# Side-chain changes in a nanobody against an ArnR1-like winged helix-turn-helix domain

Target, an ArnR1-like protein from the TACK group of archaea: MSVLMDAHLRILRRLERAGPEGVVASELIPDRVAREFVLKYLASKGLIVRRRKFRGERVFITTKGLVLLRDYGDGVT

Starting nanobody: QVQLVESGGGLVQAGGSLRLSCAASGFLSDNDVMAWYRQAPGKEREWVAAIWLPFSITRYADSVKGRFTISRDNAKNTVYLQMNSLKPEDTAVYYCNVRNSDDSSDDSDYWGQGTQVTVSA

The predicted pose of the binder on its target:
């Protein structure tokens, strides 16, 4: 598994708490430039799915993302 | 296309139990997310429980943790919601939902017609 920064794990845990509903991308990461870089990275690792809607983008955690959080939780303080 | 049919709703006294079923027909993938949502009159629809395939990882809304259990029968292509210790606040129409976690299109969400659950005091 790739090494993740603490910021990435915090985003994944927030998506985990949102369950199957996901989170609006701009609420997840307000800064547009940072949002694109982070979400592109997480999606490229298969940890999230991005859905585009008329009112913006929504982000969902994947099965792989949930497995990573479960495994990583023992090593992250 | 996926079609979803919910069943098992009804009227029950507080403290009672019900088991909801959601039978899926059509194509399901190993990356689908199957979930139960509910909507009470005058309120927004809210998620209740979800199961991520293929490893059957489950998550629950705080309001139902410890009382509701989501599970899946792979052989029957069916998802269940066991609802125990029911409260009047659980009264709602319960909807089954399937979303393909690998598909980014708006057409990837499938919903059933819903089944009414009514919990009397």
């Amino acid at each position: 598994m790739s090494v993740l920064m603490d910021a990435h794990l915090r985003i994944l845990r927030r998506l985990e708490r949102a369950g199957p509903e996901g989170v609006v991308a701009s609420e997840l990461i307000p800064d547009r430039v940072a949002r694109e870089f982070v979400l592109k990275y997480l999606a490229s690792k298969g940890l999230i799915v991005r859905r585009r809607k008329f009112r913006g983008e929504r982000v969902f955690i994947t099965t792989k993302g949930l497995v990573l959080l479960r495994d990583y939780g023992d090593g992250v303080t | 296309q996926v079609q979803l049919v919910e069943s098992g709703g009804g009227l029950v006294q507080a403290g009672g139990s019900l088991r909801l079923s959601c039978a899926a027909s059509g194509f399901l993938s190993d990356n689908d997310v199957m979930a139960w949502y509910r909507q009470a009159p005058g309120k927004e629809r809210e998620w209740v429980a979800a199961i991520w395939l293929p490893f059957s990882i489950t998550r629950y809304a705080d309001s139902v943790k410890g009382r509701f259990t989501i599970s899946r029968d792979n052989a029957k292509n069916t998802v269940y919601l066991q609802m125990n210790s029911l409260k009047p606040e659980d009264t709602a129409v319960y909807y089954c939902n399937v979303r393909n976690s690998d598909d980014s299109s708006d057409d990837s969400d499938y919903w059933g017609q819903g089944t009414q659950v009514t919990v009397s005091a």

The site on the target includes a loop (G19, P20, E21), neighbouring helical residues (E16, A18, T63, L66, V67) and a strand surface carrying R51, K53 and F60. Numbering is sequential along each chain and follows no antibody scheme.

All structures and binding outcomes here come from computer prediction, with nothing measured. Each variant is built on and compared with the working design, meaning the best so far.

## 1. S101E and D102L

Both positions are in CDR3. S101 grazes the target's V49 and R51, while D102 has no stable contact. Bottom line on this pair: improved predicted binding, so it becomes the working design.

E101 packs against the target's T62 and T63 and hydrogen-bonds to T63, including its backbone. L102 only brushes V49. Although binder residues W52 and L53 lose hydrogen bonds, glutamate's longer reach plausibly provides a better anchor.

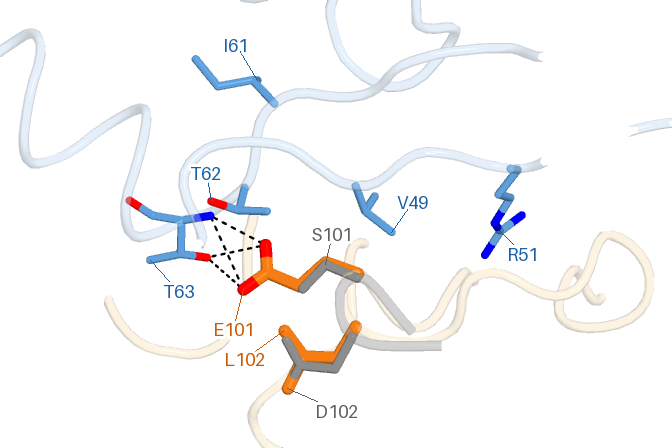
S101E and D102L near target V49, T62 and T63, with old side chains gray, new ones orange and target residues blue. These views use one predicted model apiece and draw its polar contacts as dashes; the text goes by what most predictions agree on, which may be fewer bonds.

## 2. V33L and E101Y

V33 in CDR1 skims the target's P20, and E101 bonds to T63. In this variant, the binder's predicted hold on the target is much weaker.

L33 packs on P20, but Y101 keeps only the T62 contact. Losing the carboxylate's hydrogen bonds probably costs more than the added packing returns.

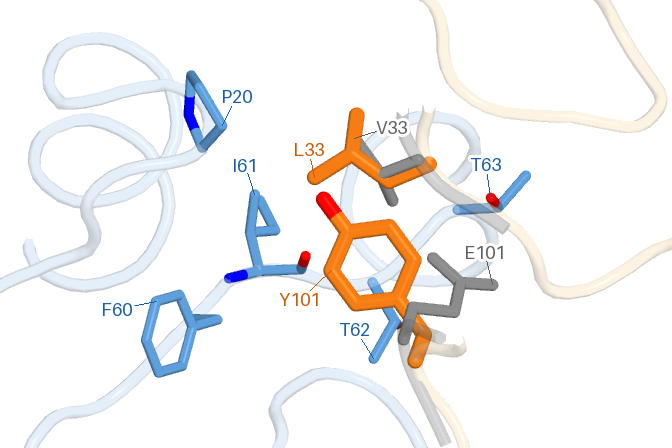
V33L and E101Y near target P20, T62 and T63.

## 3. A50I and S105Y

A50 in CDR2 rests on the target's P20, and the backbone of S105 in CDR3 bonds to R51. Basically, the pair pushes predicted binding sharply downward.

I50 reaches both G19 and P20, while the binder's W52 loses G19. Y105 hardly meets R51, and the binder's N100 loses its backbone bond there too. Added bulk at either position may displace useful neighbours.

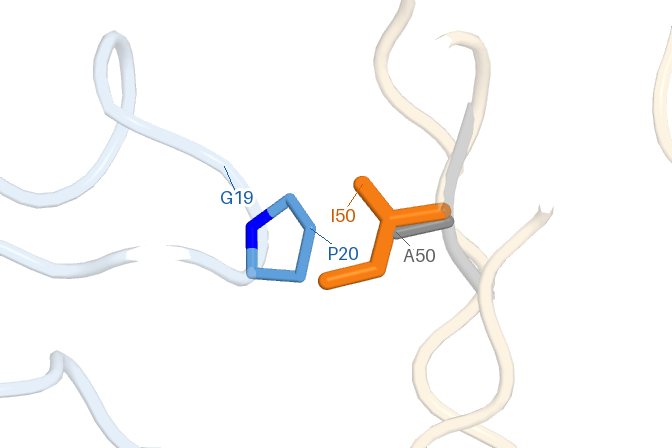
A50I beside target G19 and P20.

## 4. N100D and E101A

N100 makes a backbone hydrogen bond to the target's R51, next to E101 on T62 and T63. Bottom line on these changes: poorer predicted binding.

D100 only grazes R51, and A101 is too short for the T63 bonds and has no polar group to make them. A second setback on replacing E101 suggests the glutamate matters, though neither variant isolates it.

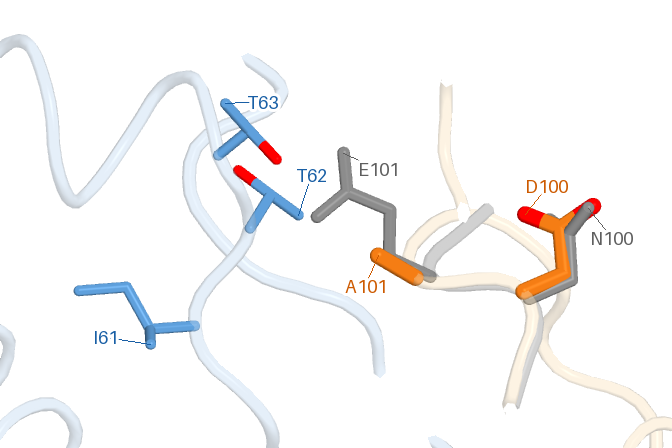
N100D and E101A, shown with target I61, T62 and T63.

## 5. D103R and S105P

D103 and S105 both hydrogen-bond through their backbones to the target's R51. In the D103R/S105P variant, the modelled hold is weaker.

Both bonds disappear, although P105 packs against R51, and the binder's R99 loses its bond to P20. Arginine brings positive charge toward a basic surface and proline restricts the backbone, so either could unsettle the loop.

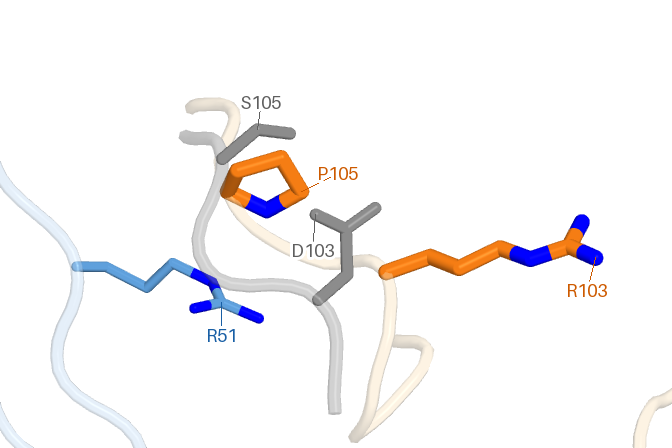
D103R and S105P around target R51.

## 6. N100D and D103S

N100 and D103 each contact the target's R51 through a backbone hydrogen bond. Basically, this combination pushes predicted binding upward, and it becomes the working design.

D100 and S103 keep both bonds and no new contact appears, so the gain has no clear explanation. The loop's negative charge may simply be better placed. The result also points to E101A as the likelier problem in variant 4.

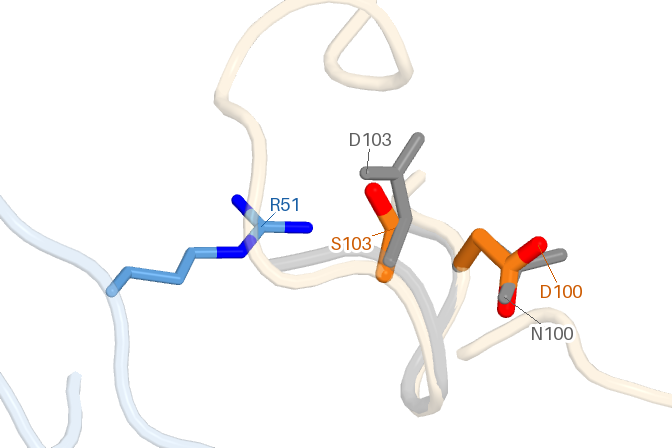
N100D and D103S around target R51.

## 7. W52F and D100W

W52 in CDR2 spans the target's G19, P20 and L66, while D100 bonds to R51. Bottom line on this pair: far poorer predicted binding.

F52 reaches only L66, W100 finds no lasting contact, and the binder's E101 loses a hydrogen bond to T63. The smaller ring apparently cannot bridge loop and helix, and bulk at 100 may also disturb CDR3.

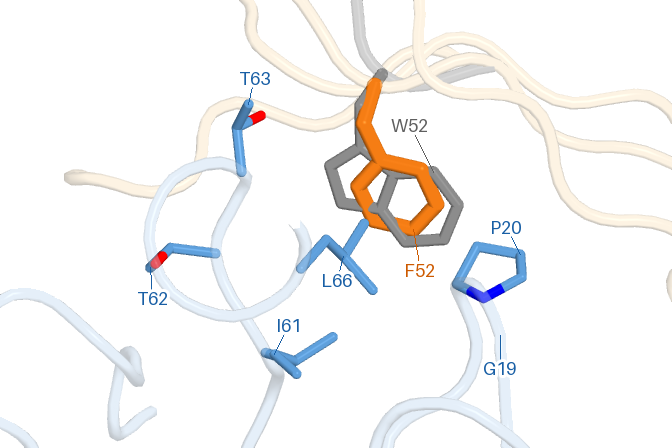
W52F among target G19, P20, T63 and L66.

## 8. W52S and S103E

W52 covers the target's G19, P20 and L66, and the S103 backbone bonds to R51. In this variant, the computed hold is much weaker.

S52 hydrogen-bonds to T63 but gives up the tryptophan's contacts, and the binder's A35 and Y37 come off P20. E103 retains the backbone bond, which makes the missing indole ring the likelier cause.

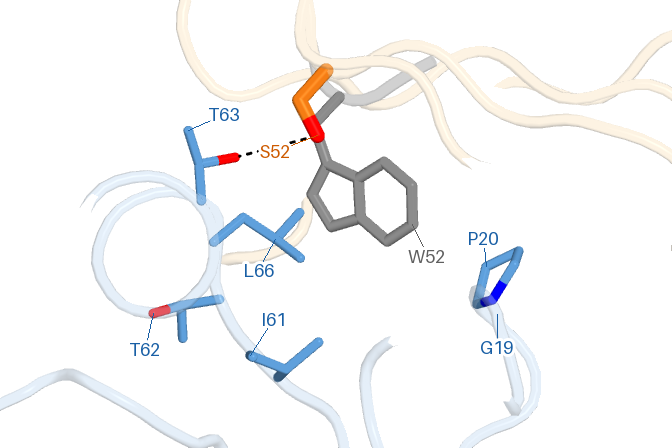
W52S with target G19, P20, T63 and L66.

## 9. R99H and S104R

R99 in CDR3 bonds to the backbone of the target's P20 and packs on F60, despite lying near the like-charged R51. S104 skims the target strand from V49 to R52. Basically, the two changes push predicted binding far downward.

H99 just brushes P20. R104 takes over the P20 bond and F60 packing and also contacts R51 and K53, but the binder's D100 loses its R51 bond. Supplying arginine from this position probably distorts the loop.

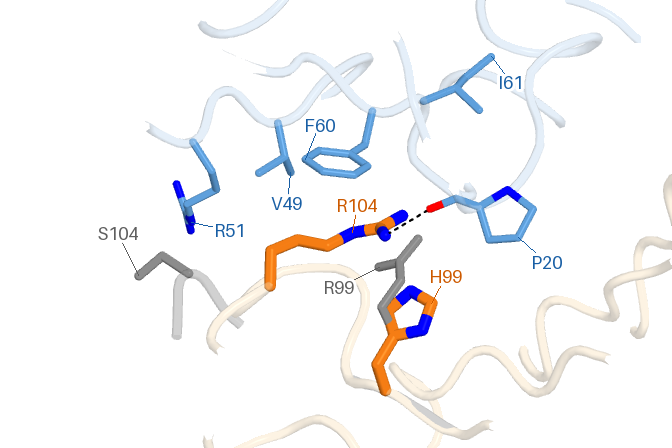
R99H and S104R near target P20, R51 and F60, with the old binder laid onto the new pose.

## 10. I57T and R99Y

I57 in CDR2 lies against the target's L66, and R99 links P20 and F60. Bottom line on I57T/R99Y: much poorer predicted binding.

T57 still meets L66. Y99 packs on P20, R51 and F60 without the hydrogen bond, and the binder's D109 moves its salt bridge from R51 to K53. Aromatic packing seems a poor substitute for arginine's bond to the backbone.

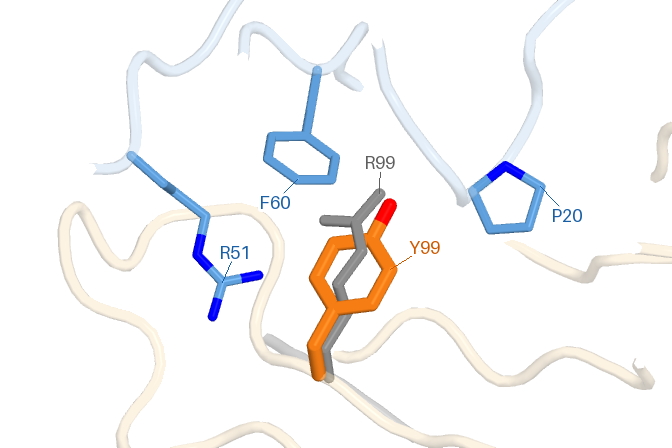
R99Y beside target P20, R51 and F60.

## 11. L102I and S103D

L102 lightly touches the target's V49, and S103 has its backbone bond to R51. In the L102I/S103D variant, the expected hold is weaker.

I102 touches V49 just as lightly, but the R51 bonds from both 100 and 103 are lost. Aspartate made that bond at 103 earlier, so the cause may be its pairing with D100, or the branched isoleucine next door.

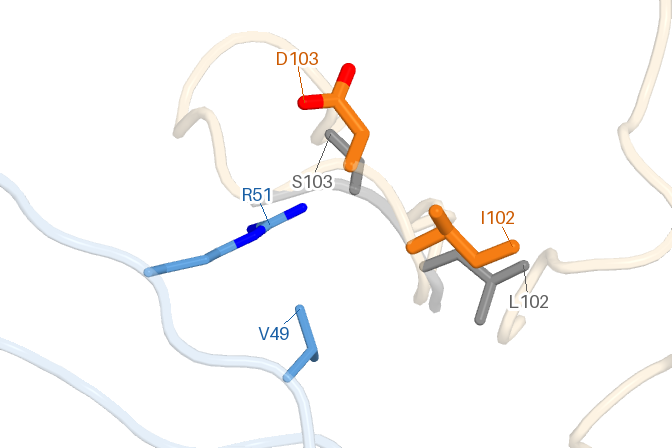
L102I and S103D near target V49 and R51.

## 12. F55Y and I57K

In CDR2, F55 packs on the target's T63 and V67, and I57 on L66. Basically, this pair pushes modelled binding downward.

Y55 preserves both contacts. K57 leaves L66 and sits near the target's R70, so the likely cost is trading hydrophobic packing for charge repulsion.

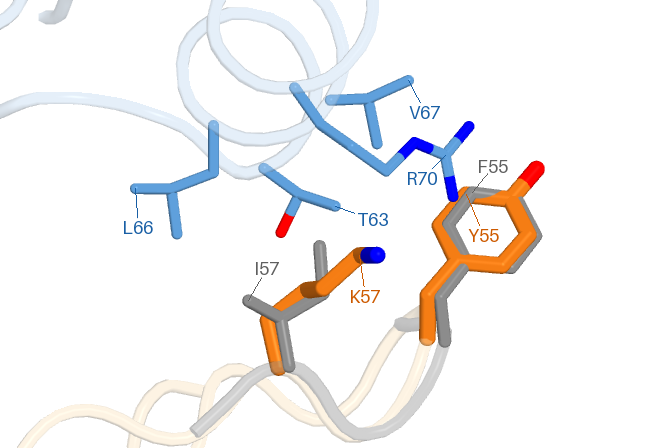
F55Y and I57K with target T63, L66, V67 and R70.

## 13. R99S and D109N

R99 contacts the target's P20 and F60, while D109 in CDR3 forms a salt bridge with R51. Bottom line here: far poorer predicted binding.

Neither new residue keeps a stable contact, and the binder's A35 and W47 lose interactions with the target's P20 and A18. Serine lacks the reach and asparagine the charge, so both may contribute.

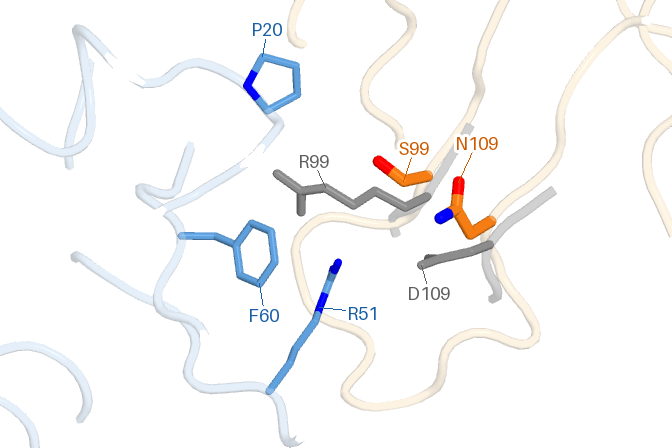
R99S and D109N near target P20, R51 and F60.

## 14. T58I and S104P

T58 in CDR2 has no regular contact, and S104 skims the target's V49 to R52. In this variant, the predicted hold is essentially unchanged, so the working design stays.

I58 remains out of contact and P104 skims the same strand. Neither side chain appears to contribute much.

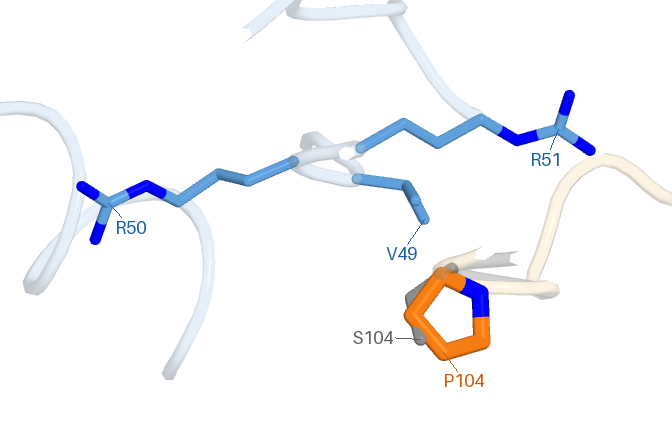
S104P alongside target V49, R50 and R51.

## 15. P54A and F55L

P54 and F55 in CDR2 both pack on the target's T63, with F55 also reaching V67. Basically, these changes push predicted binding upward, and both enter the working design.

A54 and L55 stay on T63, the V67 contact goes, and the binder's D106 gains packing on K53. Smaller residues might let CDR2 settle more comfortably, but the contacts do not clearly explain the improvement.

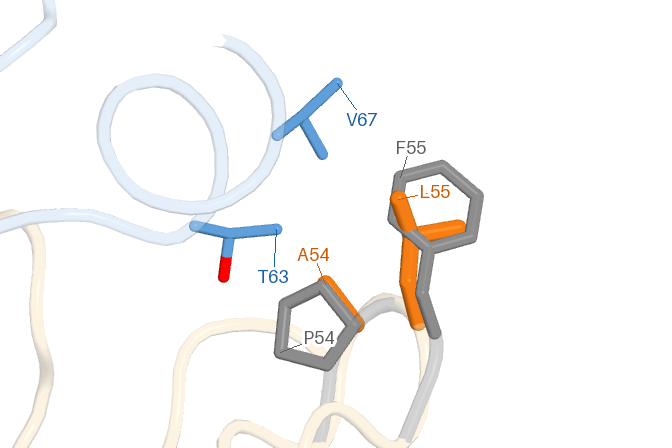
P54A and F55L near target T63 and V67.

## 16. S56G and S104P

S56 in CDR2 makes no consistent contact, and S104 brushes the target's V49 to R52. Bottom line on this pair: predicted binding about the same, so neither change is kept.

G56 and P104 behave like the residues they replace. The binder's Y37 loses packing on E21 and S108 loses its bond to R51, with little apparent cost.

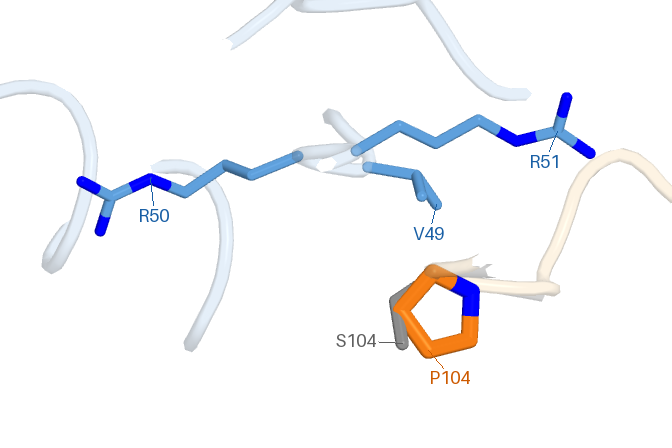
S104P next to target V49, R50 and R51.

## What this target wants from a binder

The best design is variant 15, carrying P54A, F55L, N100D, S101E, D102L and D103S. Its modelled interface is confident, and it is predicted to bind far better than the starting nanobody.

Final sequence: QVQLVESGGGLVQAGGSLRLSCAASGFLSDNDVMAWYRQAPGKEREWVAAIWLALSITRYADSVKGRFTISRDNAKNTVYLQMNSLKPEDTAVYYCNVRDELSSSDDSDYWGQGTQVTVSA

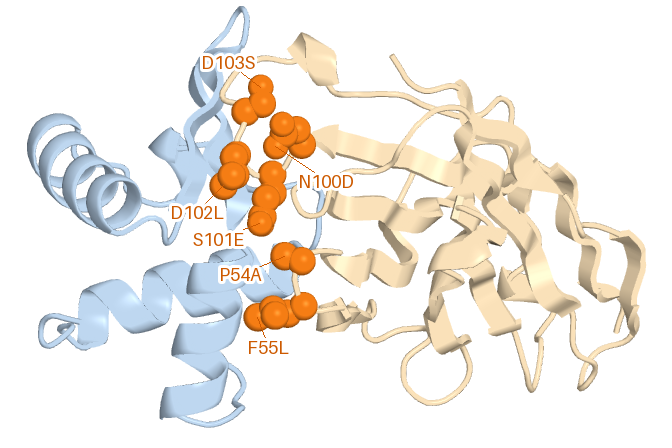
The whole final complex, with the target pale blue, the binder pale orange and side chains that differ from the start as orange spheres.

Changes came in pairs, so individual preferences are inferences. Around the target's P20, the predictions favor keeping the binder's A35, Y37, W47 and small A50, with W52 bridging G19 and L66. The binder's R99 supplies a long hydrogen-bond donor for the P20 backbone and packs on F60.

Along the target's helices, they favor glutamate at 101 for T63, modest nonpolar residues at 54 and 55, and hydrophobic I57 on L66. The binder's R59, never varied, pairs with E16.

The target's basic R51 and K53 suit an acidic CDR3, with backbone bonds to R51 from D100, S103 and S105 and salt bridges from D106 and D109. Positions 56, 58 and 104 tolerate some substitution.

The predictions argue against replacing W52, R99 or E101, adding bulk at 50, 100 or 105, or placing positive charge at 57, 103 or 104.